The target is a DUF3846 domain-containing protein from Rhodococcus.

Target sequence: MKKIRCIVIPADLEVEVDTLEFFEGDLSAMQGLVGGLVQAVDLEQQKATLWFNESGKIEHLPKNQRATMELWSSDSRWRFQDFVAGNAFITGLADEDGASTSVPQELVDLMLSTAKYRAEVTTLNDEDSWSGNNLVFDNYWDASHSVLELASRWQLVKEVRIVAA

Starting minibinder sequence: QDVLDQLDAVLDFFGPDDFDDEVFEQVLGDEDFLEELFGNPDLPERFPDHPGFLERLQRFYEKMLERERRQ

Folding the sequences together gives this model.
């Protein structure tokens, strides 16, 4: 049996984001984390998978603003189209056999071990260059909120990301 | 107005003082957007605290149009 590491993102903003380990393939542990049957969405930009309750909206679980912003930042197809309800967690992408892997260490370091953040965008004018100003945030989620506010109102935005300042 | 709201969002995120010609090109360098923006009669009233920024953006737009006429 193989332990894997995930990032847990509670829906309650008063509860901090943190890491947790569980045994790969332990469906009961995964379902316990989200409070029901799990749904998975890959976060291609971060090479990770976001997990949440598949019936969370039907069960009227509280909106998970932090997990929703993470989904919207990573995958423009979801951006402003849907949201995550209830507690969520992030693993690495499944391997060739479909087994879950540990969340990438660089994402853990970014979310939990970084003091200052910047937000950056690409635009339709230059999809290969990232632009940000010198605004610096103390909180990953404030940076994410700021850049998603821009994306919701500025149609030239293509991709967004949060980086260490 | 939709274009005015878009410019407001850009200025909230980037700040008017952070724009040089390269940033104008990358962030606001869309001819259709700039044409609609500068054709909007409410533009000066919506951004009364940024007349210098609007003047710089207008000069950038004029340079963009001049480049295209030469082609």
């Amino acid at each position: 049996m193989k332990k894997i590491r995930c990032i847990v993102i509670p829906a309650d903003l008063e509860v901090e984001v943190d890491t947790l380990e569980f045994f790969e393939g332990d469906l009961s542990a995964m379902q316990g984390l989200v409070g029901g049957l799990v749904q998975a969405v890959d976060l291609e930009q971060q090479k990770a998978t976001l997990w949440f309750n598949e019936s969370g909206k039907i069960e009227h679980l509280p909106k998970n603003q932090r997990a929703t912003m993470e989904l919207w930042s990573s995958d423009s197809r979801w951006r402003f189209q849907d949201f995550v309800a209830g507690n969520a967690f992030i693993t690495g992408l499944a391997d060739e056999d479909g087994a879950s892997t540990s969340v990438p260490q660089e994402l853990v370091d970014l979310m939990l071990s970084t003091a200052k953040y910047r937000a950056e965008v690409t635009t339709l004018n230059d999809e290969d260059s990232w632009s940000g100003n010198n605004l610096v945030f103390d909180n990953y989620w404030d940076a994410s909120h700021s850049v998603l506010e821009l994306a919701s109102r500025w149609q030239l935005v293509k991709e967004v990301r949060i980086v260490a300042a | 107005q939709d274009v005015l709201d878009q410019l407001d969002a850009v200025l909230d995120f980037f700040g008017p003082d952070d724009f040089d010609d390269e940033v104008f090109e990358q962030v606001l360098g869309d001819e259709d957007f700039l044409e609609e923006l500068f054709g909007n009669p409410d533009l000066p009233e919506r951004f009364p605290d940024h007349p210098g920024f609007l003047e710089r953006l207008q000069r950038f737009y004029e340079k963009m149009l001049e480049r295209e006429r030469r082609q």

All structures and binding effects described here are computed predictions, not laboratory measurements.

For the first variant, p.Gln6Lys with p.Ala9Gly and p.Phe13Leu, the predicted change in binding is a large decrease. All three positions lie in the binder's first helix. In the starting design, Gln6 hydrogen-bonds to the backbone of target Gln155, Ala9 rests against target Arg153, and Phe13 fits among target Ala119, Ser146, Val147 and Leu150. The variant cannot be placed reliably on the target. Lysine adds charge, glycine tends to loosen a helix and leucine removes an aromatic ring, so any of them could contribute. The starting design remains the parent sequence, the best so far and the basis for further substitutions.

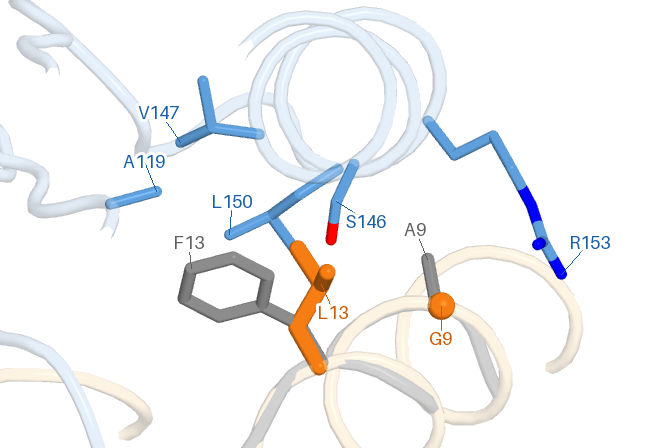
Substitutions p.Phe13Leu and p.Ala9Gly, overlaid on the earlier design's pose near target Ala119, Val147, Leu150 and Arg153, with old side chains gray, new ones orange and target residues blue. Each close-up shows one of several predicted models, with close polar atoms joined by dashes; the text goes by what most predictions agree on, which may be fewer bonds.

With p.Phe13Met alone, predicted binding suffers severely. Again no dependable pose emerges to replace the one in which the binder's phenylalanine meets target Ala119, Val147 and Leu150. Methionine is hydrophobic but slender and flexible, which suggests that this largely nonpolar patch needs the broad, rigid face of a ring. Phe13 is kept.

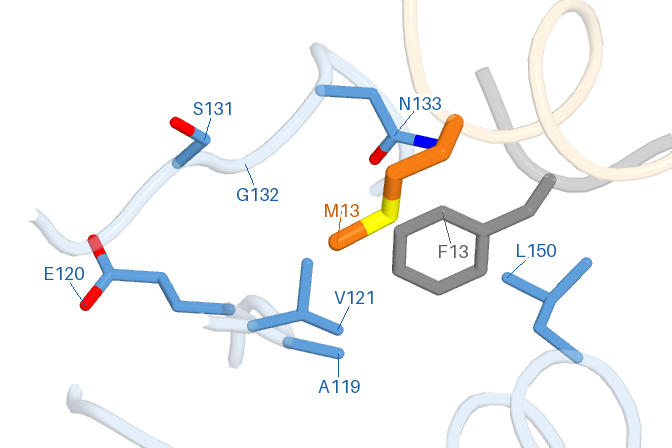
Substitution p.Phe13Met near target Ala119, Val121, Asn133 and Leu150.

The combination of p.Phe13Trp, p.Phe14Tyr and p.Asp30Asn is predicted to be favorable for binding. Binder Trp13 preserves the phenylalanine's contacts, including a backbone hydrogen bond to target Asn133, and now packs against that residue as well. Binder Phe14 lay against target Ser131 and Gly132, whereas Tyr14 hydrogen-bonds to Ser131. In the loop after the second helix, Asn30 touches target Leu156 as the aspartate did. The larger ring and added hydroxyl plausibly outweigh the loss of backbone hydrogen bonds from binder Glu25 and Gly29 to target Asn125, although this variant cannot apportion the gain. It becomes the parent sequence.

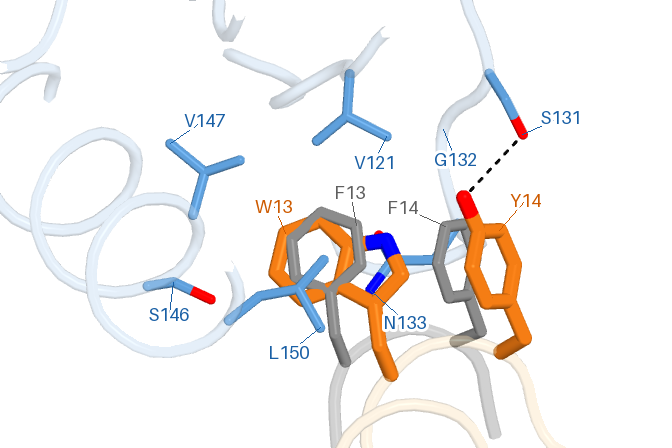
Substitutions p.Phe13Trp and p.Phe14Tyr with target Ser131, Gly132, Asn133, Val147 and Leu150.

For p.Gln6Asn, p.Tyr14Gly and p.Asn30Met together, the computed change in binding is a steep decrease. The variant has no trustworthy pose, so only the parent's contacts offer clues. Asparagine may be too short to reach target Gln155 as binder Gln6 does, and glycine removes the tyrosine side chain that bonds to target Ser131. What methionine does near target Leu156 is unknown. None of the three is retained.

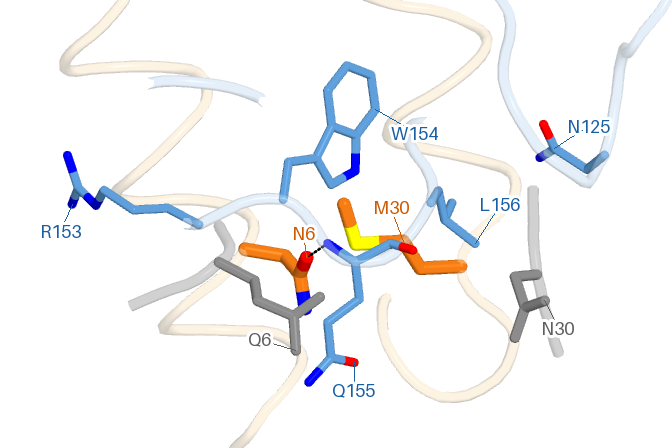
Substitutions p.Gln6Asn and p.Asn30Met near target Asn125, Trp154, Gln155 and Leu156.

In the case of p.Gln1Arg, modelled binding is essentially unaffected. The glutamine at the binder's N-terminus has no lasting contact with the target. Arginine reaches target Arg153 and Gln155, but brings its positive charge close to that of Arg153, so packing and repulsion may roughly cancel. The parent sequence stands.

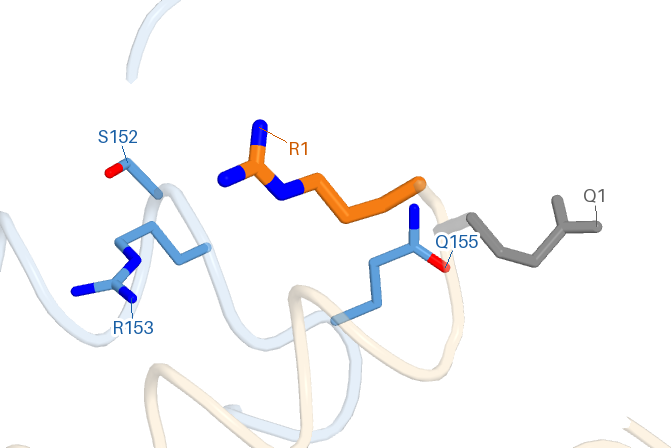
Substitution p.Gln1Arg near target Ser152, Arg153 and Gln155, with the old binder superimposed on the new pose.

Combining p.Gln1Arg with p.Gln26Phe and p.Val27Ala has a favorable predicted effect on binding. In the binder's second helix, Gln26 hydrogen-bonded to the backbone of target Ser129. Phe26 gives up that bond but spreads across target Val121, Thr122, Thr123, Asp126, Ser129 and Ser131, while its own backbone still bonds to Thr123 and Asn125. Binder Val27 only grazed the target, yet the smaller Ala27 settles against target Trp154, perhaps because the helix can approach more closely. Binder Arg1 touches target Gln155. Since the arginine was neutral alone, the gain probably comes from position 26, position 27 or both. All three enter the parent sequence.

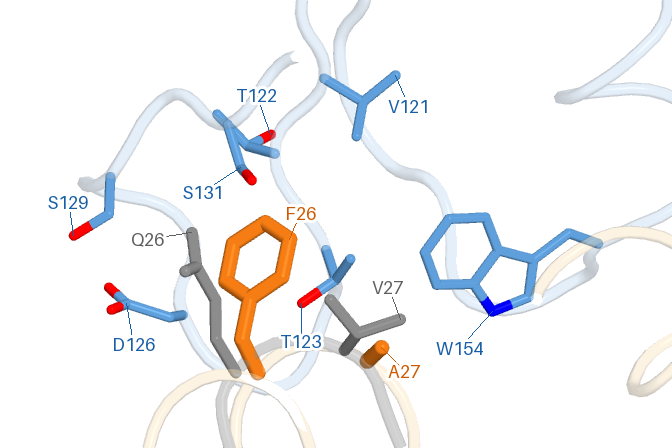
Substitutions p.Gln26Phe and p.Val27Ala with target Val121, Thr123, Asp126, Ser129, Ser131 and Trp154.

The predicted change in binding for p.Asp12Glu is negligible. Either acid at this position in the binder's first helix forms a salt bridge with target Arg153, whose flexible side chain can presumably accommodate the extra methylene group. Binder Trp13 and Ala27 gain contacts with target Trp154, to no evident benefit. Asp12 stays.

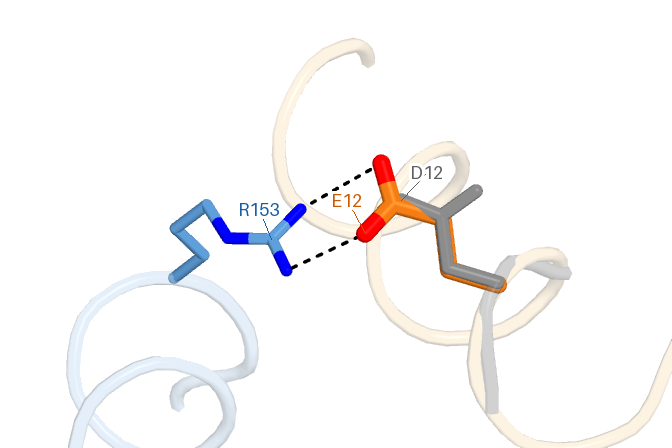
Substitution p.Asp12Glu beside target Arg153.

With p.Arg1Gly, p.Ala9Leu and p.Asn30Gln, predicted binding is about the same. Binder Gly1 loses the arginine's contact with target Gln155, Leu9 extends from target Arg153 to Trp154, and Gln30 hydrogen-bonds to target Asn125 and packs against Leu156, both of which Asn30 only brushed. Meanwhile, binder Asp12 loses its salt bridge and Tyr14 loses the contact it has in this parent with target Trp154. Gains and losses appear to balance, and the parent sequence is unchanged.

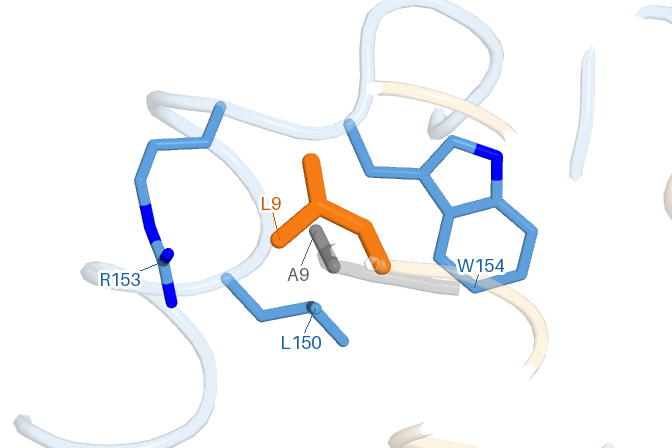
Substitution p.Ala9Leu among target Leu150, Arg153 and Trp154.

The set p.Tyr14Phe, p.Phe26His and p.Asn30His is computed to be strongly unfavorable for binding. Binder Phe14 still touches target Trp154 but cannot hydrogen-bond to Ser131. Binder His26 forms hydrogen bonds with target Asp126 and Ser131 while relinquishing Val121 and Thr122, and His30 lies against target Leu156. The new polar bonds, which must compete with water, may be poor compensation for the lost hydroxyl and nonpolar packing. The variant is set aside.

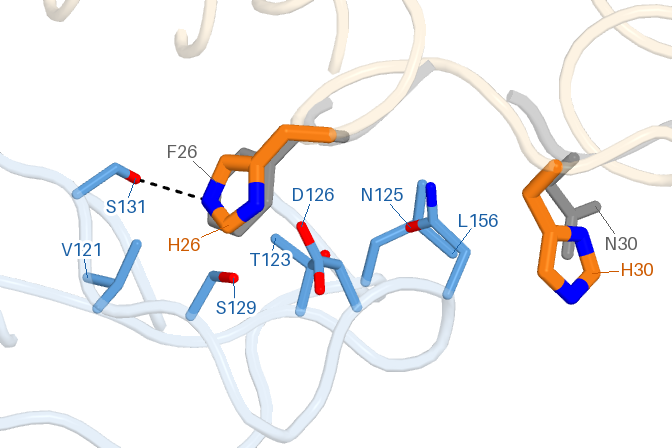
Substitutions p.Phe26His and p.Asn30His with target Val121, Asn125, Asp126, Ser131 and Leu156.

For p.Leu11Ile, p.Tyr14Phe and p.Ala27Val, the expected change in binding is a large decrease. Neither residue at binder position 11 engages the target steadily. Phe14 again lacks the bond to target Ser131, and Val27 touches target Trp154 as alanine did, though binder Phe26 withdraws from target Val121. Isoleucine and valine branch close to the backbone and suit helices less well than the residues they replace, which could add to the cost. The parent sequence is retained.

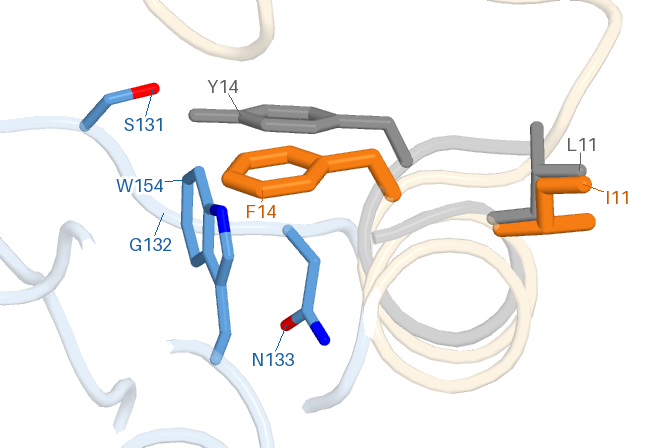
Substitutions p.Tyr14Phe and p.Leu11Ile, shown with target Ser131, Gly132, Asn133 and Trp154.

When p.Ala9Leu is made alone, predicted binding suffers. Leucine adds packing against target Trp154, but once more binder Asp12 loses its salt bridge to target Arg153, Tyr14 leaves Trp154, and Gln6 trades a hydrogen bond to target Gln155 for one to the Arg153 backbone. The extra bulk seems to disturb its neighbors, a cost that the accompanying substitutions may have offset in the earlier Leu9 variant. Ala9 remains.

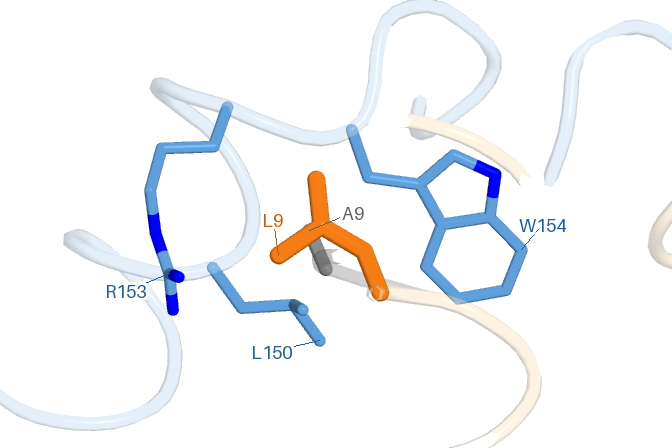
Substitution p.Ala9Leu with target Leu150, Arg153 and Trp154.

By itself, p.Tyr14Phe is predicted to be unfavorable for binding. The binder's ring stays against target Trp154, but the hydrogen bond to target Ser131 disappears, and new backbone bonds from binder Ala27 and Gly29 do not make up for it. Because these side chains differ only by a hydroxyl, that group very likely matters. The decline is smaller than in the two combinations containing this substitution, implying that their other changes also carried a cost. Tyr14 is kept.

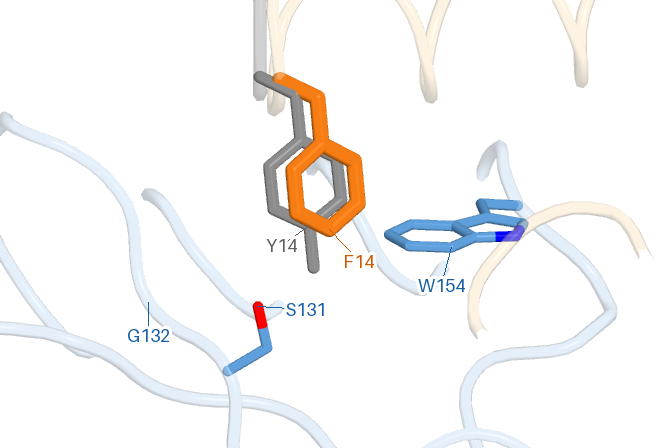
Substitution p.Tyr14Phe near target Ser131, Gly132 and Trp154.

The modelled change in binding for p.Val10Ile, p.Glu25Asp and p.Leu28Arg is a sharp decrease. Binder Ile10 touches target Trp154 just as valine did. In the second helix, Asp25 lacks the backbone hydrogen bond that Glu25 makes to target Asn125 in this parent, and Arg28 finds no steady partner where leucine skimmed Asn125. The binder shifts on the target, and its Asp12 parts from Arg153, which pairs with binder Asp5 instead. The contacts do not reveal which substitution drives the movement, and none is carried forward.

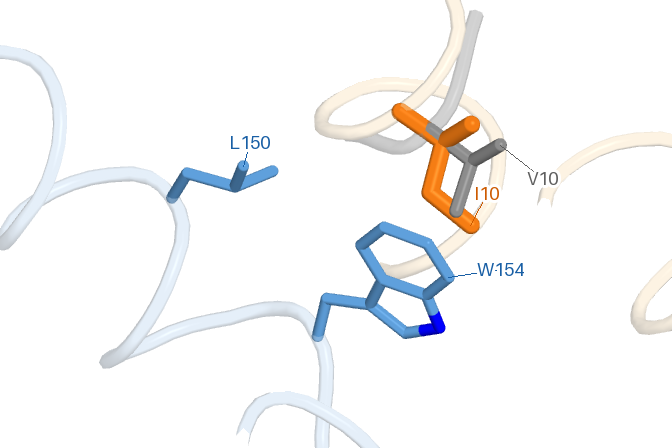
Substitution p.Val10Ile beside target Leu150 and Trp154.

With p.Ala9Arg, computed binding suffers greatly. The binder's arginine still packs against target Arg153, but places like charges together, and the salt bridge from binder Asp12 is lost. Repulsion added to bulk would explain why it fares worse than leucine. Unlike the arginine at the binder's free end, this one sits within a helix and probably has little room to escape. The parent sequence keeps Ala9.

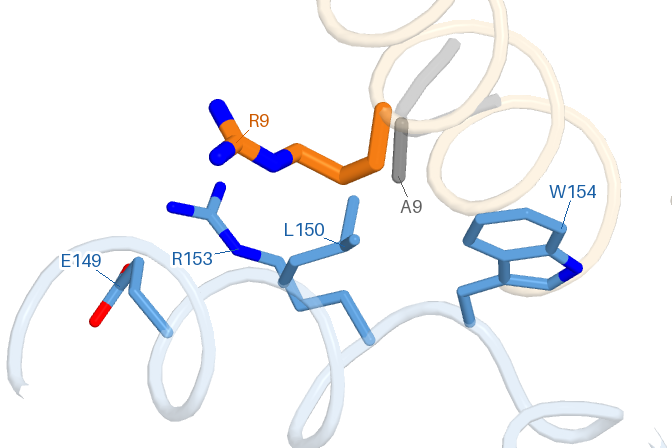
Substitution p.Ala9Arg among target Glu149, Leu150, Arg153 and Trp154.

Together, p.Asp12Glu, p.Phe26Arg and p.Ala27Val have an unfavorable predicted effect on binding. Binder Glu12 maintains the salt bridge to target Arg153, and Val27 still meets target Trp154. Binder Arg26, however, keeps only packing against target Asp126 and a backbone bond to Thr123 from the phenylalanine's broad footprint. As Glu12 was neutral alone, lost ring packing is a likely cause, though the valine may share responsibility. The variant is not adopted.

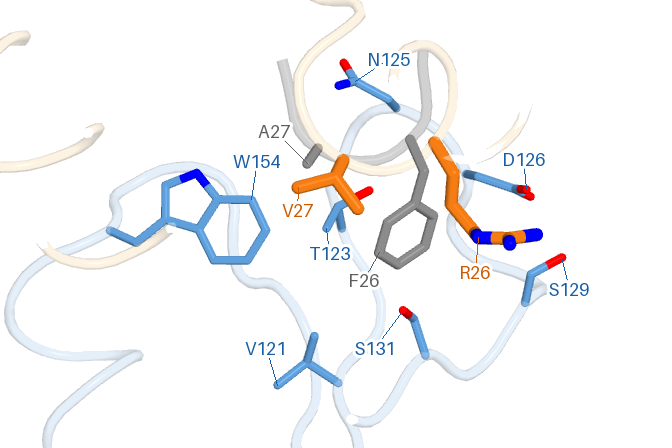
Substitutions p.Phe26Arg and p.Ala27Val with target Val121, Thr123, Asp126, Ser131 and Trp154.

For p.Tyr14Lys, the predicted change in binding is a decrease. The lysine makes only glancing contact with target Asn133, replacing neither the tyrosine's bond to Ser131 nor its packing on Trp154. The binder moves, separating its Asp12 from target Arg153 and its Phe26 from target Val121. A flexible polar side chain is apparently no replacement for a hydroxyl held in place by a ring, and Tyr14 stays.

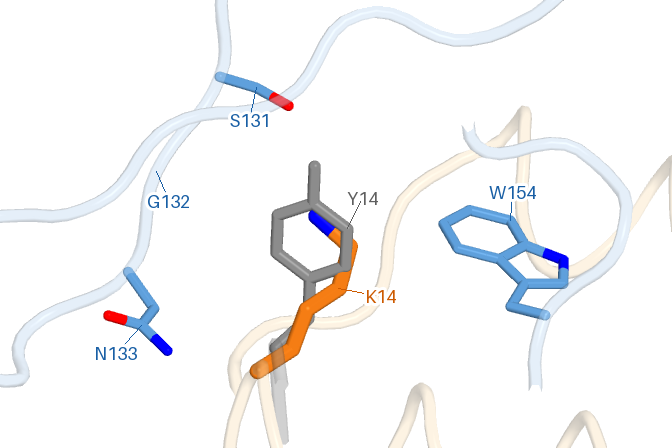
Substitution p.Tyr14Lys near target Ser131, Gly132, Asn133 and Trp154.

With p.Val23Leu, predicted binding improves. Valine at this position in the binder's second helix has no persistent target contact, and leucine only just reaches target Ser131, while binder Trp13 loses a contact with target Gly132. These contacts do not explain the gain. Leucine favors helices more than valine does and may steady the segment bearing Phe26 and Ala27, but that is conjecture. The substitution is kept.

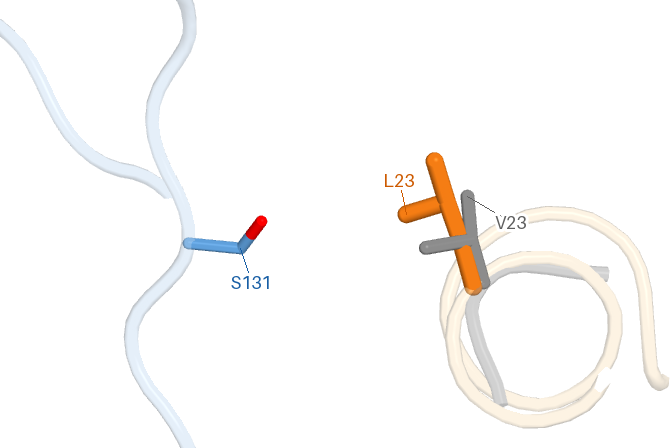
Substitution p.Val23Leu near target Ser131.

This variant is the best design overall, with a confidently modelled interface and far better predicted binding than the starting design. It carries p.Gln1Arg, p.Phe13Trp, p.Phe14Tyr, p.Val23Leu, p.Gln26Phe, p.Val27Ala and p.Asp30Asn.

Final minibinder sequence: RDVLDQLDAVLDWYGPDDFDDELFEFALGNEDFLEELFGNPDLPERFPDHPGFLERLQRFYEKMLERERRQ

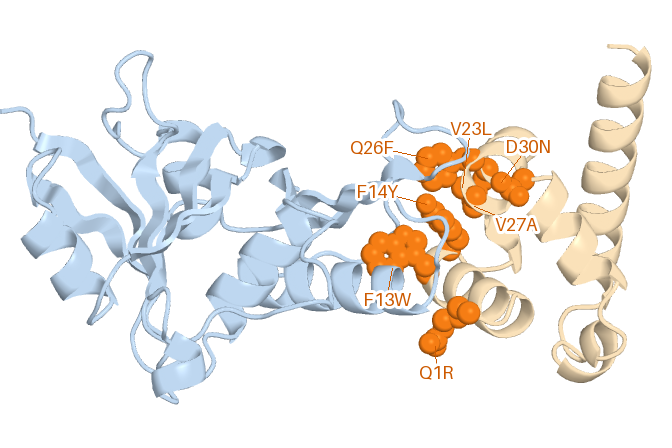
The whole final complex, with the target pale blue, the binder pale orange and side chains that differ from the start as orange spheres.

Against this target, the predictions favor an interface built on three aromatic binder residues. Position 13 suits a large ring, tryptophan in the best design, against target Ala119, Asn133, Val147 and Leu150. Position 14 calls for tyrosine, which bonds to target Ser131 while touching Trp154. Position 26 suits phenylalanine, spread over target Val121, Thr123 and the adjoining loop, although it was never tested alone. Around these, the favored binder sets Asp8 and either acid at position 12 against target Arg153, Gln6 against Gln155, Val10 and a small Ala27 against Trp154, and Phe33 against Leu156. Leucine is preferred to valine at binder position 23, while position 1 appears tolerant.

The predictions argue against giving up the ring at binder position 13, the hydroxyl at 14 or, less certainly, the nonpolar face at 26. They also disfavor bulk at position 9, above all when it brings a positive charge next to target Arg153.